Mutational analysis of a minibinder against a DUF1801 domain-containing protein

The target is a DUF1801 domain-containing protein from Bacillales, and the sequence used may be just one domain of it. Its binding site spans β-strands and the neighbouring loops. The binder is a helical miniprotein of 66 residues. All structures and binding outcomes here are computational predictions, not assay measurements.

Target sequence: MKNGSEKPVKKKLTGPEQVEEFMGKLQHPLKEEIEEVRKIILSSDTRITEQIKWNAPSYLVDNDDRITFNLKGKGFFRLVFHCGAKVNPEAKNEPLFVDHTGLLEWQANDRAIVKFSEKDDIKAKEDGLRTVISEWIKATC

Starting binder sequence: SINEELRRAFKKILPILQAMERSFRRMLARTSSRGEKRSLKHLIEGAMMAQVNAGELIKNPEMALQ

This is the structural model for those sequences.
Amino acid sequence: MKNGSEKPVKKKLTGPEQVEEFMGKLQHPLKEEIEEVRKIILSSDTRITEQIKWNAPSYLVDNDDRITFNLKGKGFFRLVFHCGAKVNPEAKNEPLFVDHTGLLEWQANDRAIVKFSEKDDIKAKEDGLRTVISEWIKATC
Amino acid sequence: SINEELRRAFKKILPILQAMERSFRRMLARTSSRGEKRSLKHLIEGAMMAQVNAGELIKNPEMALQ
Repeated sequence: MKNGSEKPVKKKLTGPEQVEEFMGKLQHPLKEEIEEVRKIILSSDTRITEQIKWNAPSYLVDNDDRITFNLKGKGFFRLVFHCGAKVNPEAKNEPLFVDHTGLLEWQANDRAIVKFSEKDDIKAKEDGLRTVISEWIKATC
Repeated sequence: SINEELRRAFKKILPILQAMERSFRRMLARTSSRGEKRSLKHLIEGAMMAQVNAGELIKNPEMALQ
């Protein structure tokens, strides 16, 4: 999309607009639960914003993605907690922090998953989820 | 079964993706070029997300058939 000609001005979607469009088209059996989790993430820290990256909603602080949905599968979905390409010296030998909520499944010392299945009650997991989101941002931002 | 064969294939792919990520991170640590740093960061992130997807397919190989 280039400017400087007689072409109409084309408005690029913002990150939040990208996610609104994506959610409007989303065909996932757990769409309602995905929306609930989205609201929890966005309301956990005023610095969080959203965009579409890796074909899914992704949540960033200071332009760095940290939490990204993985929506593959029909009876479940996941949140991926990550640091992109950032190096975390504190995570060389141990996980970034001790997860007292039990929600995180660690894949590396600086990468973890939270899985939500159709049996899960999002409301029951909300406080734990807010805790791990806060701890992740504290440890990586 | 075809699901078991798919699971085995994805189990073989996962350590390859992990090795790719490690290699890209070593290259990133050695380069001073801004252009190379940007490209390597992108490759690291791609390898990371590919690992997440491979992990999913190991757990649910039937998803590859959909």

On the target, the strands present hydrophobic F76, V80 and I113, polar T68, N70 and Q107, acidic D65 and E105, and basic K53, R78, R111 and K115. The loops add W54, K72 to K74, H82 and G84 to V87. The starting binder meets this surface mainly through helix 2, with further contacts from helices 1 and 3. Each trial modifies the best design so far and is compared with it. Mutated positions always belong to the binder.

Trial 1. With R to W at position 25, interaction with the target is predicted to be strongly disfavoured. In helix 1, R25 hydrogen-bonds to the backbone of target G84 and A85, despite lying near the like charge of target R111. Tryptophan relieves that repulsion, but its rigid ring probably cannot replace arginine's flexible reach and multiple hydrogen-bond donors. The variant has no reliably modelled binding position, so this explanation is an inference from the original contacts. R25 stays.

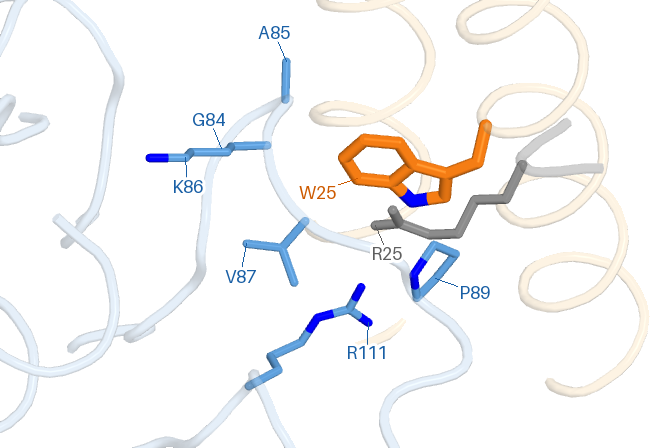
R to W at position 25 near target G84, A85 and R111, with the old side chain in gray, the new one in orange and target residues in blue. Throughout, dashed lines are the polar contacts of just the one model drawn; the text follows the consensus of the predictions, so the two can differ.

Trial 2. Predicted binding by the variant with M to F at position 49 surpasses that of the best design so far. M49, in helix 2, rests against target W54 and T68. Phenylalanine keeps both contacts and extends to target V80 and H82, while binder H42 now also meets W54. A broad, flat ring plausibly fills this partly aromatic patch better than a slender methionine. F49 is carried forward.

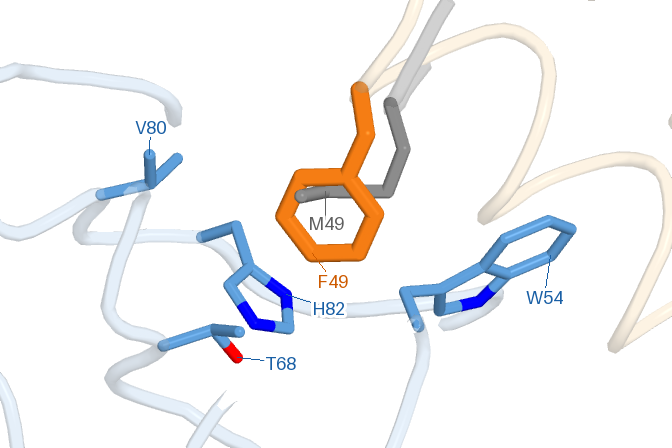
M to F at position 49, with target W54, T68, V80 and H82.

Trial 3. Applied to this binder, M to W at position 63 is predicted to be detrimental. M63, in helix 3, lies against target F76, whereas tryptophan finds no lasting contact with the target. Two aromatic rings might seem natural partners, but methionine's flexibility may be what lets it settle onto F76 from here. M63 is retained.

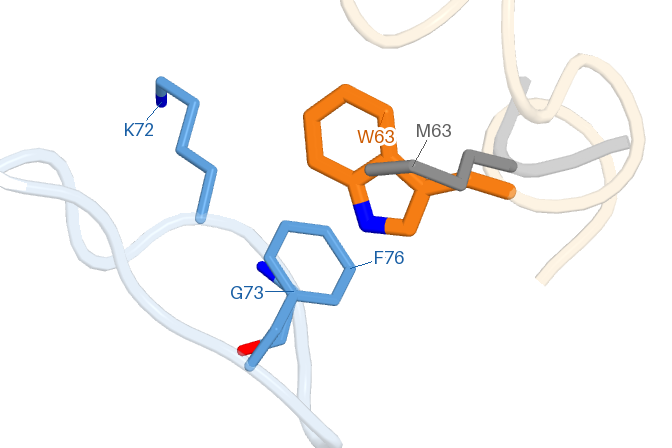
M to W at position 63, with target K72, G73 and F76.

Trial 4. For E to K at position 21, the computed verdict is an impaired binder. E21, in helix 1, forms a salt bridge with target R111, and lysine turns this into a meeting of like charges. Binder R25 also loses its backbone hydrogen bonds to target G84 and A85 and touches V87 instead. The acid therefore seems both to attract R111 and to help keep R25 in place. The mutation is dropped.

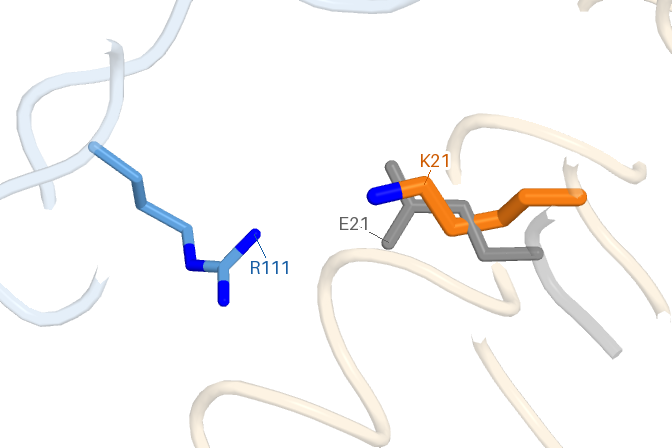
E to K at position 21, with target R111.

Trial 5. As a result of E to K at position 56, predicted affinity decreases sharply. E56, in helix 2, lies against target F76 and R78 and makes salt bridges with R78 and K115. With lysine, the placement of the binder becomes too uncertain to assign contacts. The likely cause is a positive charge facing the basic residues that the glutamate had balanced. E56 remains.

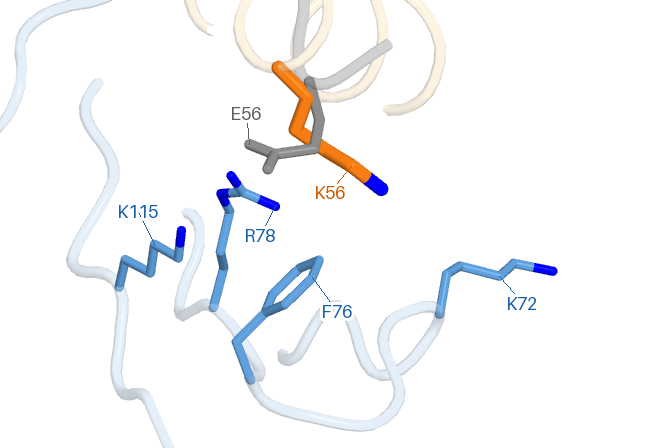
E to K at position 56, with target K72, F76, R78 and K115.

Trial 6. With G to R at position 55, interaction with the target is predicted to be favoured. G55, in helix 2, makes no persistent contact, while arginine reaches across to lie against target Q107. Arginine is also a much better helix former than glycine. The gain could come from the added contact, a steadier helix or both. R55 joins F49 in the best design so far.

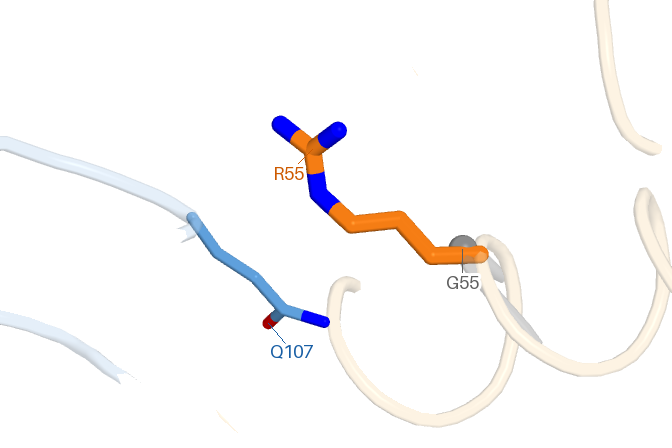
G to R at position 55, with target Q107.

Trial 7. Predicted binding by the variant with S to N at position 1 resembles that of the best design so far. This residue sits in the loop at the binder's N terminus, and neither side chain engages the target. Exchanging small polar residues away from the interface would be expected to matter little. S1 is kept.

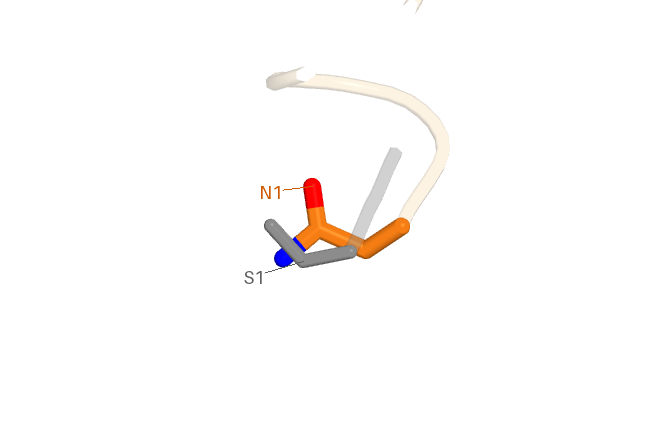
S to N at position 1, with no target residue near enough to be drawn.

Trial 8. In this binder, N to T at position 53 is expected to harm binding. N53, in helix 2, hydrogen-bonds to target N70 and lies against K72. Threonine preserves the hydrogen bond but no longer reaches K72, and binder E45 loses a hydrogen bond to target W54. Threonine's shorter reach may be responsible, as may its β-branching, which suits a helix poorly. The mutation is not adopted.

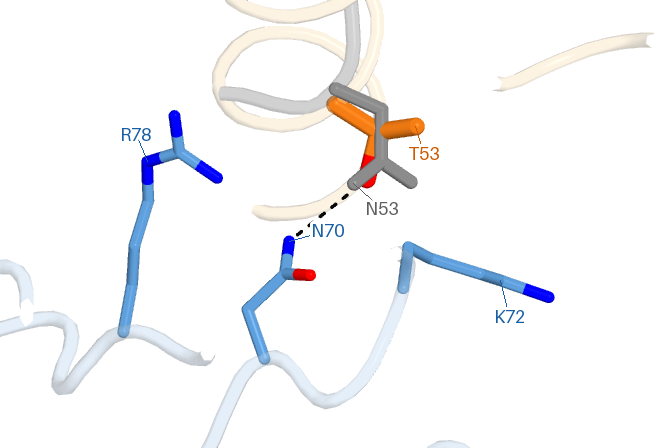
N to T at position 53, with target N70, K72 and R78.

Trial 9. For K to Y at position 59, the prediction is a severely impaired binder. K59, late in helix 2, forms a salt bridge with target E105. The uncharged tyrosine cannot make this pair and gains no stable contact in exchange, and the hydrogen bond from binder E45 to target W54 is again lost. The missing salt bridge probably contributes, though the contacts may not account for so large a drop. K59 stays.

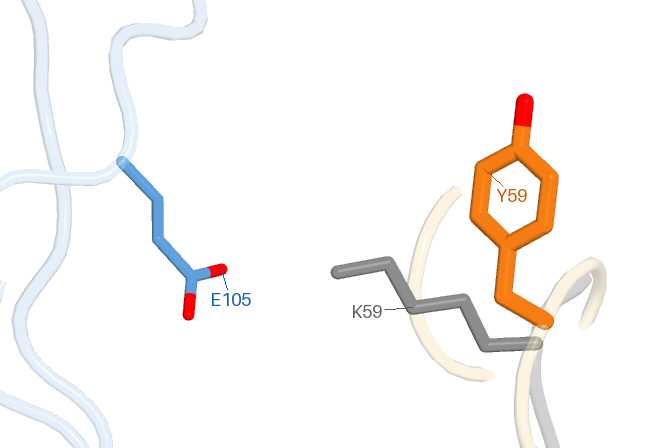
K to Y at position 59, with target E105.

Trial 10. As a result of M to T at position 48 together with F to M at position 49, computed affinity falls steeply. In helix 2, M48 lies against target H82 and R111, while the smaller, polar threonine touches only R111. M49 here reaches the same target residues as F49, so its contacts reveal no obvious defect, although trial 2 favoured the ring. Further along, binder E56 leaves target F76 and comes close to the like charge of E105. The loss may reflect poorer filling of the central interface, but it cannot be divided between the mutations. Neither is kept.

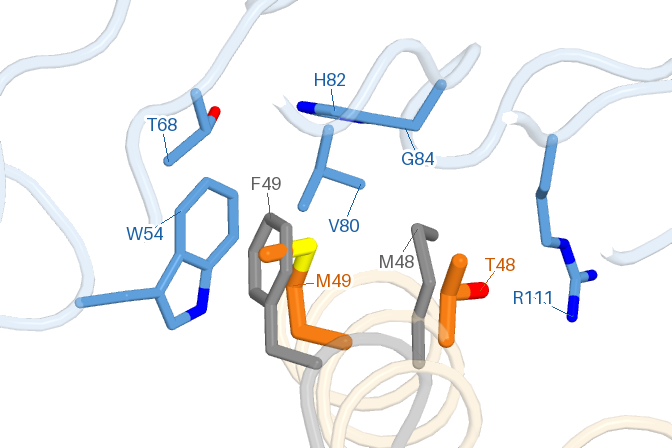
M to T at position 48 and F to M at position 49, with target W54, T68, V80, H82, G84 and R111.

Trial 11. With E to R at position 21 and K to S at position 59, interaction with the target is predicted to be disfavoured. R21 puts a positive charge beside target R111 in place of a salt bridge, and binder R25 loses its hydrogen bond to target G84, echoing trial 4. S59, short and neutral, gives up the salt bridge with target E105. Either change could contribute. The penalty is milder than in trial 9, which suggests that tyrosine costs something beyond the lost charge. Both mutations are discarded.

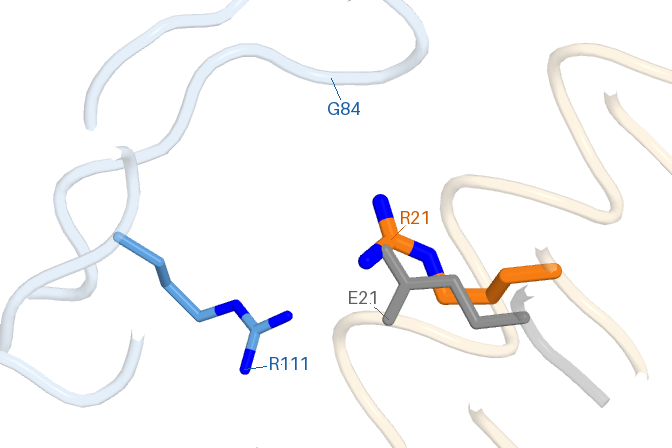
E to R at position 21, with target G84 and R111.

Trial 12. Predicted binding by the variant with M to K at position 48 and N to T at position 53 trails far behind the best design so far. No dependable arrangement of the complex emerges, so new contacts cannot be described. T53 alone gave a smaller loss in trial 8, suggesting that K48 adds to the damage. It would bring a positive charge to the spot where methionine lies against target H82 and the basic R111. The pair is rejected.

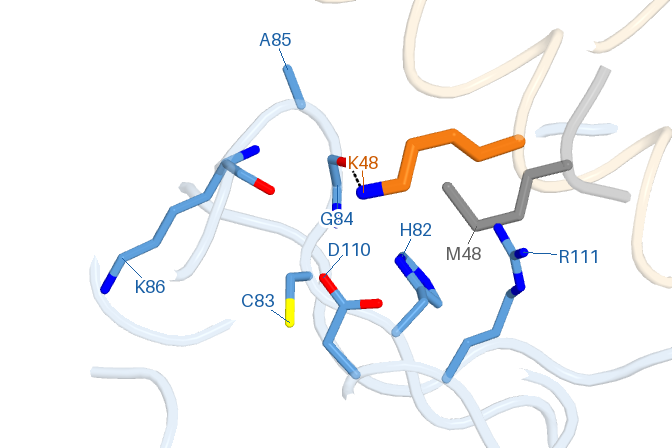
M to K at position 48, with target H82, G84, A85 and R111.

Trial 13. Applied together, K to Y at position 41 and M to V at position 48 are predicted to be highly detrimental. Y41, in helix 2, touches target A85 as the lysine did. V48 keeps target R111 but loses H82, and binder R25 loosens its hold on target G84 and A85. Valine, like threonine, may be too short for position 48, but an effect of the bulky tyrosine cannot be excluded. Neither mutation is carried forward.

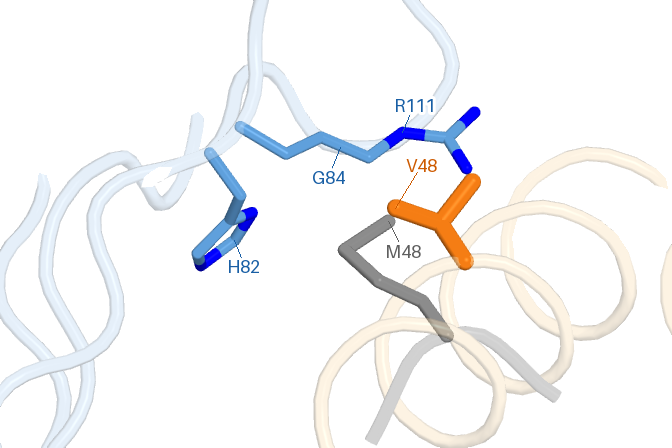
M to V at position 48, with target H82, G84 and R111.

Trial 14. For R to P at position 55, the modelled verdict is a weaker binder. Proline only grazes target Q107, which the arginine lay against. The salt bridges from binder E56 to target R78 and from binder K59 to target E105 also disappear. Proline lacks the backbone NH needed for helical hydrogen bonding, so it probably distorts helix 2 and displaces these neighbours. R55 is retained.

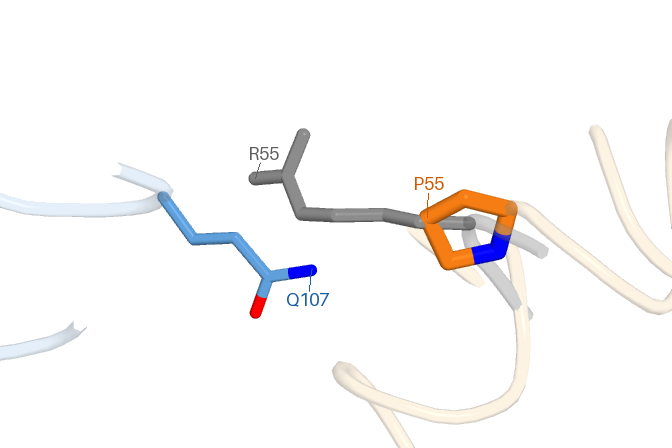
R to P at position 55, with target Q107.

Trial 15. After F to W at position 49, predicted affinity holds about level. Tryptophan covers the same target residues as phenylalanine: W54, T68, V80 and H82. Binder R25 and R55 gain hydrogen bonds to the backbone of target K86 and Q107, respectively, while binder E45 loses its salt bridge with target K53 and its hydrogen bond to W54. These changes may offset one another, and the patch appears to accept either ring. F49 stays.

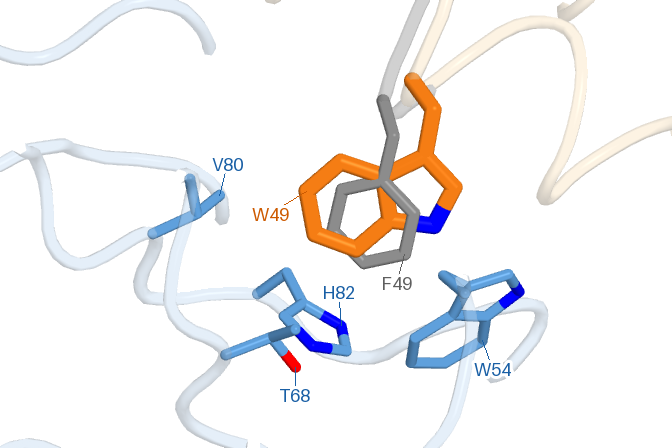
F to W at position 49, with target W54, T68, V80 and H82.

Trial 16. With M to I at position 48 and N to D at position 53, interaction with the target is predicted to be favoured. I48 still lies against target R111 and trades H82 for G84. D53, similar in shape to asparagine, keeps the hydrogen bond to target N70 and the contact with K72, and adds a salt bridge with that lysine. This charge pair is an attractive explanation, but neither mutation is tested alone. The gain comes despite the loss of the H82 contact at position 48 and of the hydrogen bond from binder E45 to target W54, so neither appears essential. Both mutations are carried forward.

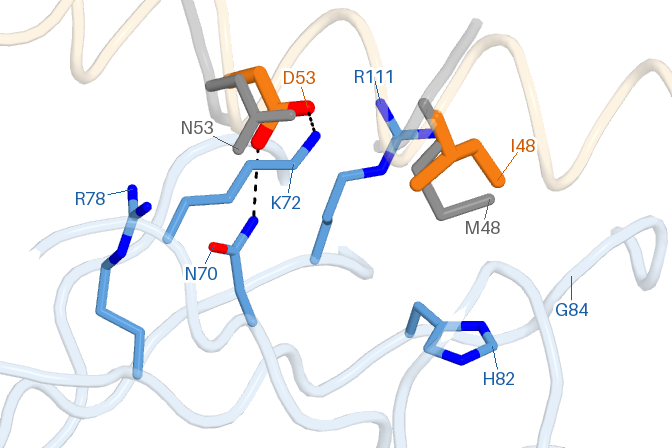
M to I at position 48 and N to D at position 53, with target N70, K72, R78, H82, G84 and R111.

The best design overall is that of trial 16. It differs from the start by I48, F49, D53 and R55, all in helix 2. Its interface is modelled with confidence, and it is predicted to bind far better than the starting design.

Final binder sequence: SINEELRRAFKKILPILQAMERSFRRMLARTSSRGEKRSLKHLIEGAIFAQVDARELIKNPEMALQ

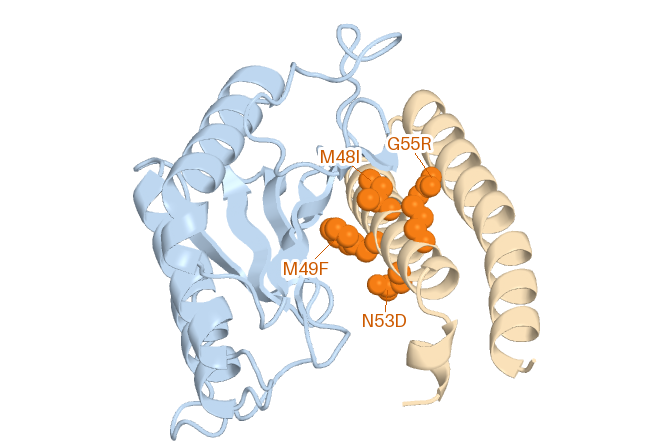
The final complex, with the target in pale blue, the binder in pale orange and side chains that differ from the start as orange spheres.

For this target, the predictions favour a well-formed helix 2 with a hydrophobic centre. Binder position 49 does best with an aromatic ring, F or W, against target W54, T68, V80 and H82. Position 48 accommodates M or I beside target R111. Designs with T, V or K there fare much worse, although each also carries a second mutation. At position 63, flexible methionine is preferred to tryptophan against target F76.

Around this centre, the predictions favour complementary charges: binder E21 for target R111, binder E56 for target R78 and K115, and binder K59 for target E105. Position 53 suits a side chain that reaches both target N70 and K72, with aspartate favoured in combination with I48. Arginine is preferred at position 25, where it hydrogen-bonds to the target's G84 and A85 backbone, and at position 55, where it meets target Q107. The changes to avoid are positive charge at 21 or 56, bulky aromatics at 25, 59 or 63, threonine at 53, and glycine or proline at 55.